# Mutating a minibinder against the CWC27 cyclophilin domain

The starting design was an 89-residue minibinder modelled against the cyclophilin-type domain of CWC27, a peptidyl-prolyl isomerase from Eremothecium gossypii.

Target: ASGKCVLYTTKGELQIELWAKECPKTVRSFLQSIQDGKWDGIVLGKVAEDAVWAPAGLCACSAEINGRLRFNRRGLVGMAPGQDQPFFTLASRGELDGRAVVFGTLVGQSVYRLMEIAQGEVGDDGKTFVYPAEVRRAEVTIPYFDG

Starting design: NLLRELIRVLRELERRLRRYQRRGYVTDRDYDRFDRRQFRAFQLIHRLLRRARASGAGGAAIARIQALKDIFLTIGLNYDEVPDEQDNQ

Co-folded model of the target and the binder:
Amino acid sequence: ASGKCVLYTTKGELQIELWAKECPKTVRSFLQSIQDGKWDGIVLGKVAEDAVWAPAGLCACSAEINGRLRFNRRGLVGMAPGQDQPFFTLASRGELDGRAVVFGTLVGQSVYRLMEIAQGEVGDDGKTFVYPAEVRRAEVTIPYFDG
Amino acid sequence: NLLRELIRVLRELERRLRRYQRRGYVTDRDYDRFDRRQFRAFQLIHRLLRRARASGAGGAAIARIQALKDIFLTIGLNYDEVPDEQDNQ
């Protein structure tokens, strides 16, 4: 069973499936942050290291590294243990396997929307978007916390 | 020509997808190869639309590019439904 949520952004909806059985603590923290309104008004403000980043301080990542869940494609949702800054992959990131937790994936047309976000104009540092996508609000659609 | 390249890349993506669907799973190597070609198709669509709008292209030209984008999006949706090799057991 999977948790599900939607980020309603200025560039369209990002629909996310979350692997609650494999990463229960991280998924719980991620979904709680949505229910607490912490994603309302944030920006997806940075592209770096083949990823688009949400701000720091949103949620917590437990050390729930699972050998079956790998950073093997675009559109994965990840975070490093002990960190509080989720990211969305733009390519495979095999170097992160065993070092960061992949706990969900974008689904449907959301991957295309991620690619559009990632093509946005960046400033002088080559990674901070001049006109970032803003998350207007977020919604938990399927709260899977029971194993 | 960008349009011909886009059609060729979309046909390649469709052939790969049909293979994954028949087999019933996607491997790590398949993800890597598909994602690169998918990104190329995305770039071609983006460039073609930008060029057509900047040049004042007629509605038929833009509609053709949009039809190819719809095919691209459908391929992506079906690709997402094919299980990872590990999930297929």

The binder's second helix ran from the target's arginine-rich loop (R68 to R74) to a helical patch containing Y112, M115, E116 and Q119. Its third helix rested on target G108 and Y112, and its acidic tail reached back to the loop.

Each mutant was compared with the parent sequence, the best design up to that point. All structures, gains, losses and ties described here were computed rather than measured.

## Y31→V, F39→R and K69→F

In helix 2, Y31 lay against target N72 and R73, and F39 against M115. In helix 3, K69 hydrogen-bonded to target Y112. With all three replaced, predicted binding was unchanged.

V31 kept only R73 and F69 had no lasting contact, but R39 formed a salt bridge with target D50, which may have offset those losses.

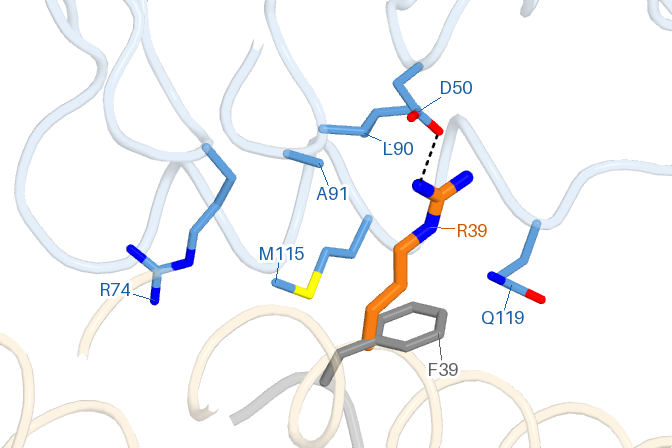
F39→R near target D50 and M115, with the old side chain gray, the new one orange and target residues blue. Dashes in these pictures mark polar contacts in a single prediction; the description keeps to bonds found in a majority of the models.

## Q38→Y, F39→Q and F42→M

Q38 hydrogen-bonded to target R74, F39 touched M115, and F42 spread across Y112, M115, E116 and Q119. Predicted binding was much weaker for this mutant.

No reliable pose emerged. Removing both phenylalanines plausibly stripped helix 2 of its hydrophobic footing, though the bulkier Y38 may have contributed.

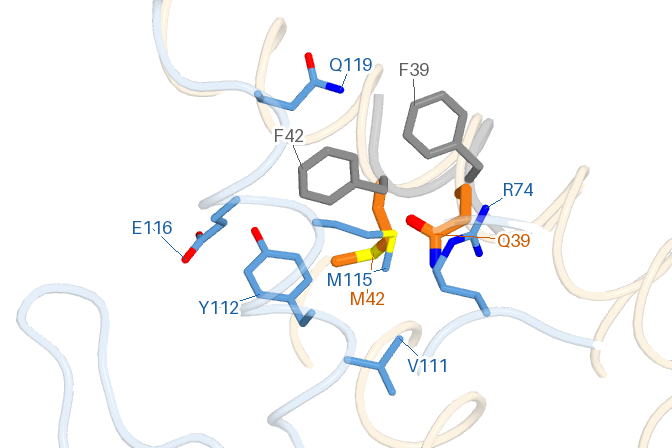
F42→M and F39→Q overlaid on the parent's pose, near target Y112, M115, E116 and Q119.

## L77→M

L77, in helix 3, rested on target G108. Methionine here was predicted to be neutral.

It made the same contact, suggesting that either nonpolar side chain can cover the backbone that glycine leaves exposed.

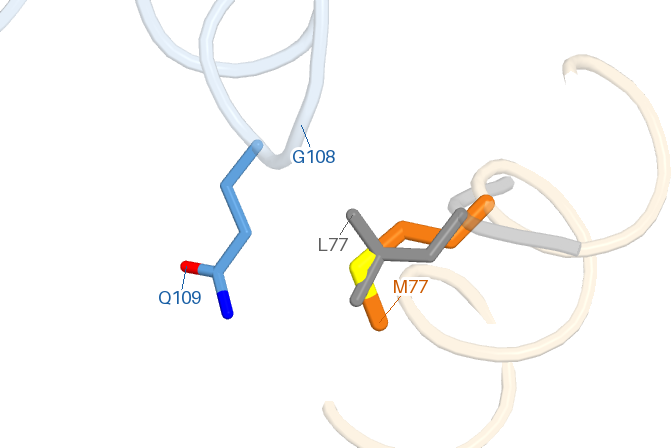
L77→M beside target G108 and Q109.

## D28→Y

D28, in helix 2, formed a salt bridge with target R70 and a hydrogen bond with N72. The mutant scored level with the parent sequence.

Y28 packed against both instead, while binder D35 gained a salt bridge with target R74. These contacts may have compensated for the lost charge pair.

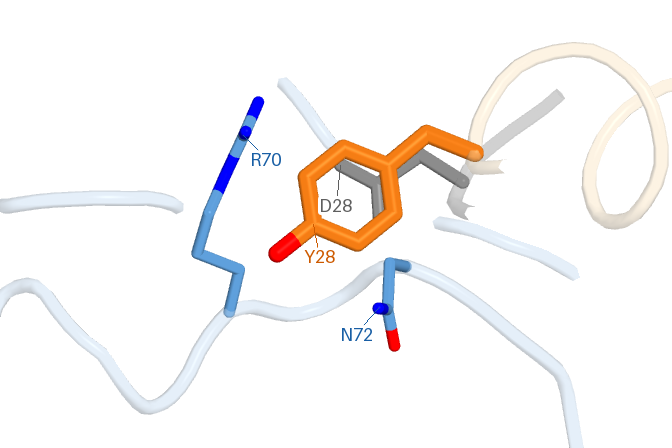
D28→Y beside target R70 and N72.

## F39→Q, F42→N and K69→L

F39 and F42 covered target M115 and its surroundings, while K69 bonded to Y112. Changing them together was predicted to impair binding severely.

The binder could not be placed with confidence. Small polar amides are probably poor substitutes for rings on this patch, although the effect of L69 cannot be separated out.

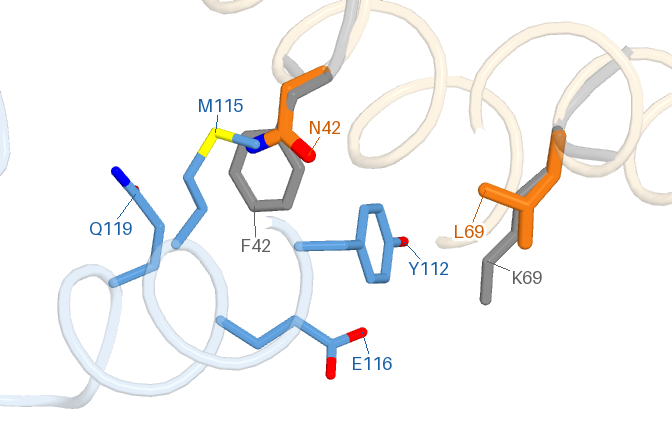
F42→N and K69→L overlaid on the parent's pose, near target Y112, M115, E116 and Q119.

## D80→N

D80, in helix 3, only grazed target R73 and G108. Predicted binding was improved with asparagine, and this mutant became the parent sequence.

N80 lightly brushed target G108 and V111, and binder L77 gained contact with Q109. A neutral amide may be easier to shield from water than a carboxylate, but such faint contacts explain little.

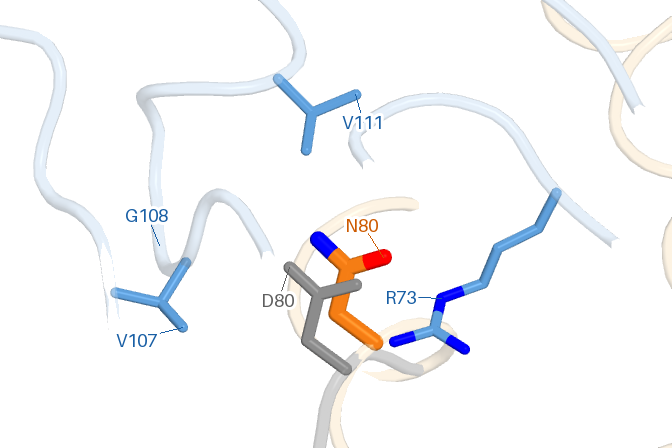
D80→N near target R73, G108 and V111.

## Y31→Q, F42→L and L73→I

Y31 lay on target N72 and R73, F42 on the helical patch, and L73 of helix 3 on Q109 and Y112. The mutant scored far below the parent sequence.

Its docking was uncertain. Positions 42 and 73 stayed hydrophobic, so shape may matter as well, though the loss of Y31 clouds that reading.

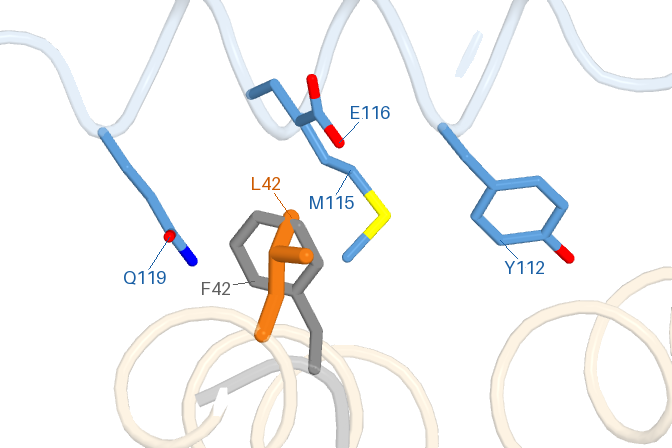
F42→L near target Y112, M115, E116 and Q119.

## F39→N, L73→N and D87→E

F39 contacted target M115, L73 contacted Q109 and Y112, and D87 in the tail skimmed R68. This combination was predicted to be strongly deleterious.

N39 hydrogen-bonded to target R74, N73 scarcely reached Q109, and E87 found no stable partner. Binder F42 and K69 also lost contact with Y112. New polar contacts apparently could not replace the nonpolar packing.

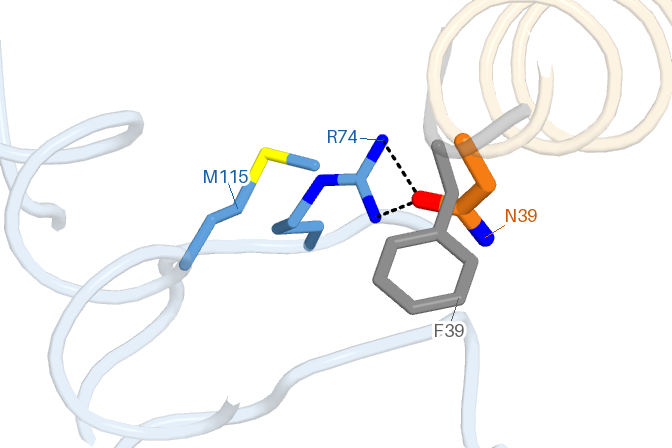
F39→N near target R74 and M115.

## Y31→H, L77→Y and Q86→W

Y31 touched target N72 and R73, and L77 touched G108 and Q109. In the tail, Q86 made a backbone hydrogen bond with target R68 and leaned on R70. Predicted binding fell sharply.

H31 retained both partners, Y77 kept only G108, and W86 settled against R68 and L69. Binder D84 lost its salt bridge with target R70. The larger rings may have disturbed the fit, but the contacts hardly account for so large a drop.

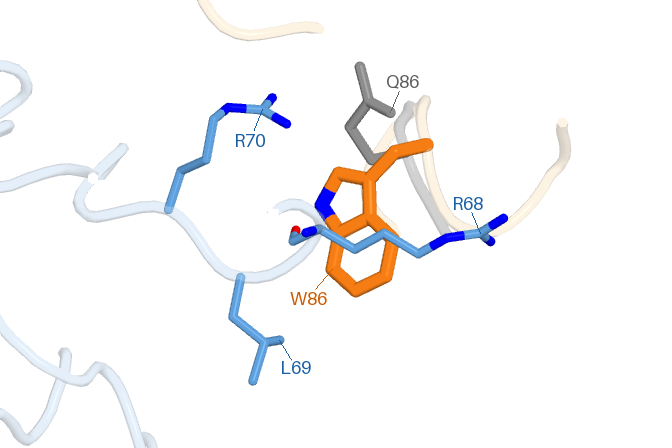
Q86→W beside target R68, L69 and R70.

## L73→M

L73 sat against target Q109 and Y112. Swapping it for methionine left predicted binding unchanged.

M73 met the same residues, probably because its flexible nonpolar chain could fill leucine's space.

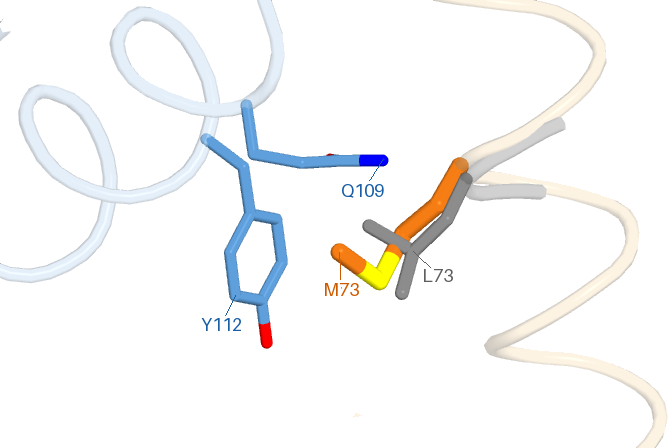
L73→M beside target Q109 and Y112.

## Y31→V, D35→E and F42→D

Y31 contacted target N72 and R73, D35 gripped R74 through hydrogen bonds involving the backbone, and F42 covered the helical patch. Predicted binding was greatly reduced.

There was no dependable pose. V31 had appeared in a neutral mutant, so suspicion falls more on the longer E35 and on D42, which would put a negative charge near target M115 and E116.

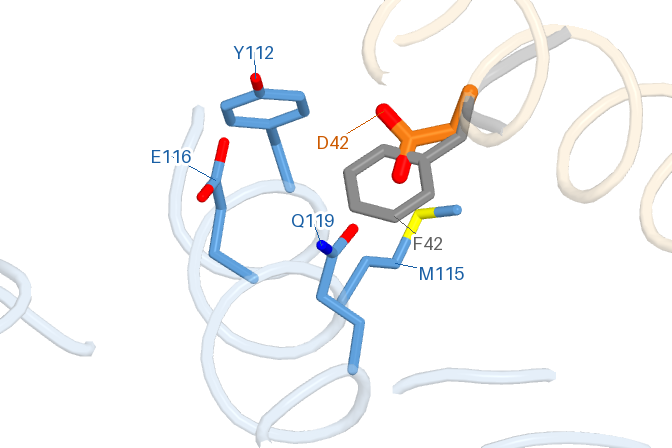
F42→D overlaid on the parent's pose, near target Y112, M115, E116 and Q119.

## Q38→E

Q38 hydrogen-bonded to target R74. Glutamate was predicted to be beneficial and was carried forward with N80.

E38 formed a salt bridge with R74, hydrogen-bonded to Y112, and packed against Y112 and M115. Binder D35 also paired with R74, although K69 lost its hydrogen bond to Y112. Glutamate likely suited this spot because it kept glutamine's reach while complementing the arginine's charge.

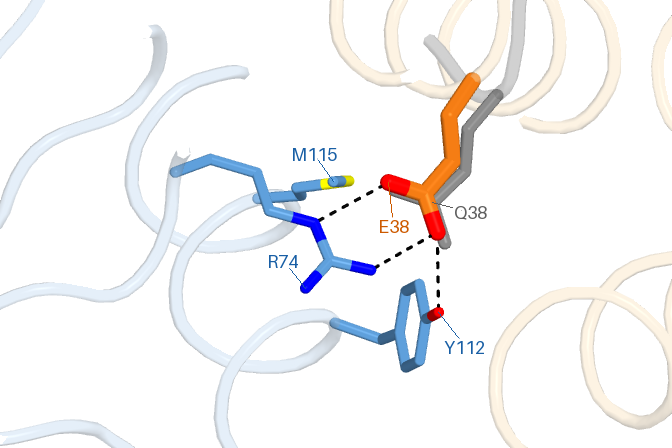
Q38→E among target R74, Y112 and M115.

## N80→Q

In the new parent sequence, N80 hydrogen-bonded to target R73 and R74. Lengthening it made no difference to predicted binding, so asparagine stayed.

Q80 instead lay on target G108 and bonded to its backbone, while binder D35 lost its salt bridge with R74. This looked like an even exchange.

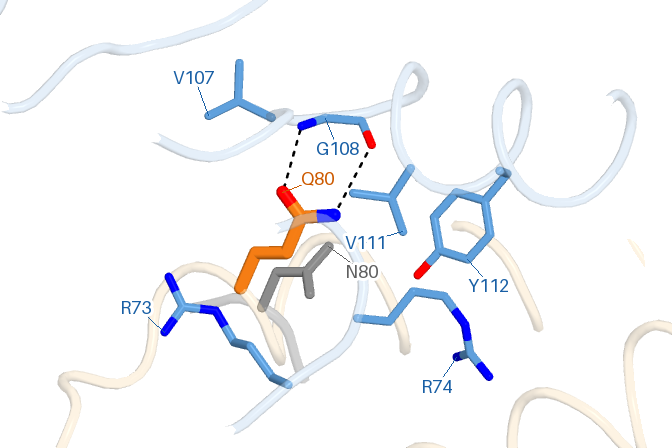
N80→Q near target R73, R74 and G108.

## Y31→R, D32→R and F42→D

Y31 rested on target N72 and R73, D32 hydrogen-bonded to S92, and F42 lay across M115, E116 and Q119. The mutant's predicted binding was far weaker.

No convincing complex formed in the model. Added arginines could be repelled by the target's basic loop, and D42 again removed the ring from the helical patch. Either could explain the drop.

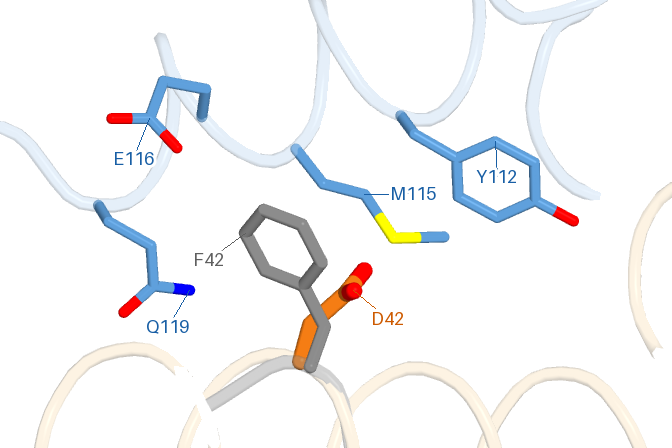
F42→D overlaid on the parent's pose, near target M115, E116 and Q119.

## D28→Y with E38 and N80 present

D28 still paired with target R70 and hydrogen-bonded to N72. In this background, tyrosine was predicted to impair binding.

Y28 touched only N72, and binder D84 and Q86 also lost their bonds to R70. Unlike the earlier neutral swap, this one brought no compensating contacts, which may explain the difference.

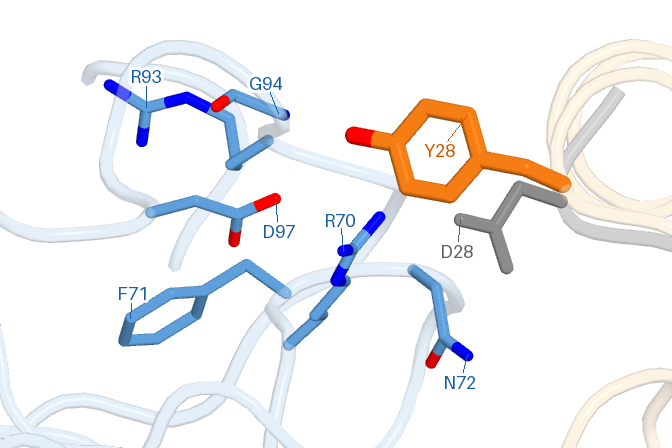
D28→Y near target R70 and N72.

## F39→L, S55→A and N80→Q

F39 lay against target M115, S55 in helix 2 had no persistent target contact, and N80 bonded to R73 and R74. The mutant scored above the parent sequence, and all three mutations were kept.

L39 preserved the M115 contact, A55 stayed out of the interface, and Q80 bonded to the G108 backbone. Since N80→Q alone was neutral, the gain presumably involved at least one of the others. Leucine may fit better, or alanine may stabilize the helix, but the contacts do not say.

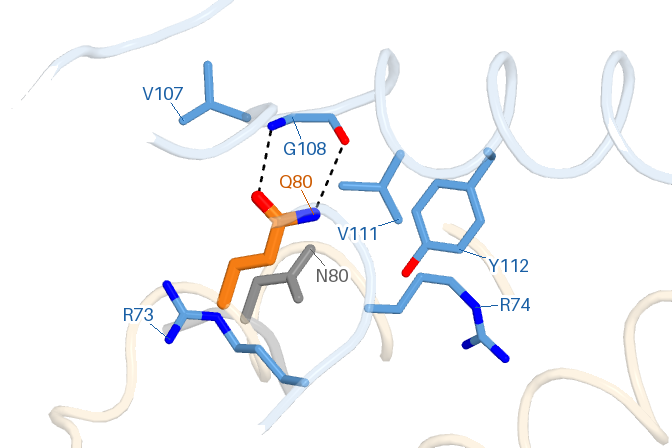
N80→Q near target R73, R74, G108 and V111.

## The resulting design

That mutant was the best overall. Carrying Q38→E, F39→L, S55→A and D80→Q (by way of N), it had a confidently modelled interface and scored far above the starting design.

Final design: NLLRELIRVLRELERRLRRYQRRGYVTDRDYDRFDRRELRAFQLIHRLLRRARAAGAGGAAIARIQALKDIFLTIGLNYQEVPDEQDNQ

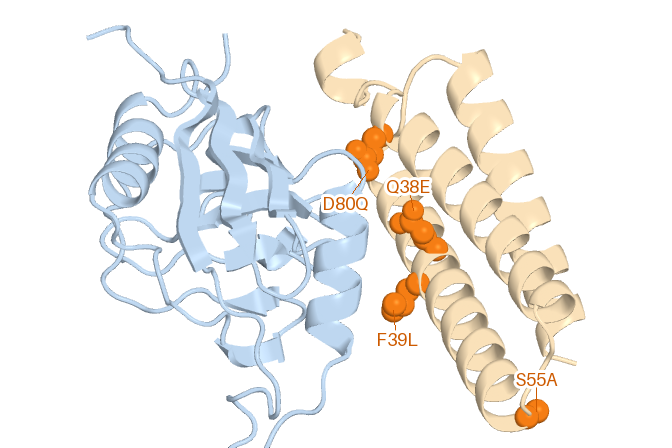
The final complex, with the target pale blue, the binder pale orange and side chains that differ from the start as orange spheres.

## What this target wants

Along the target's basic loop, the predictions favor acidic binder residues: D28 and D84 for R70 and N72, D35 against R74, and especially E38, which links R74 to Y112. Position 80 did better with a neutral amide than with aspartate.

On the helical patch, they favor nonpolar cover: F42 over target M115, E116 and Q119, leucine or phenylalanine at 39 on M115, F72 on Y112, and leucine or methionine at 73 and 77 on Y112 and G108. Arginine at 39 was tolerated in a mutant where it reached target D50.

The predictions argue most against replacing F42. Every mutant lacking it lost a reliable pose, although each carried other mutations too. With the same caveat, they disfavor short polar residues at 39 and 73, arginines at 31 and 32, and bulky rings at 77 and 86.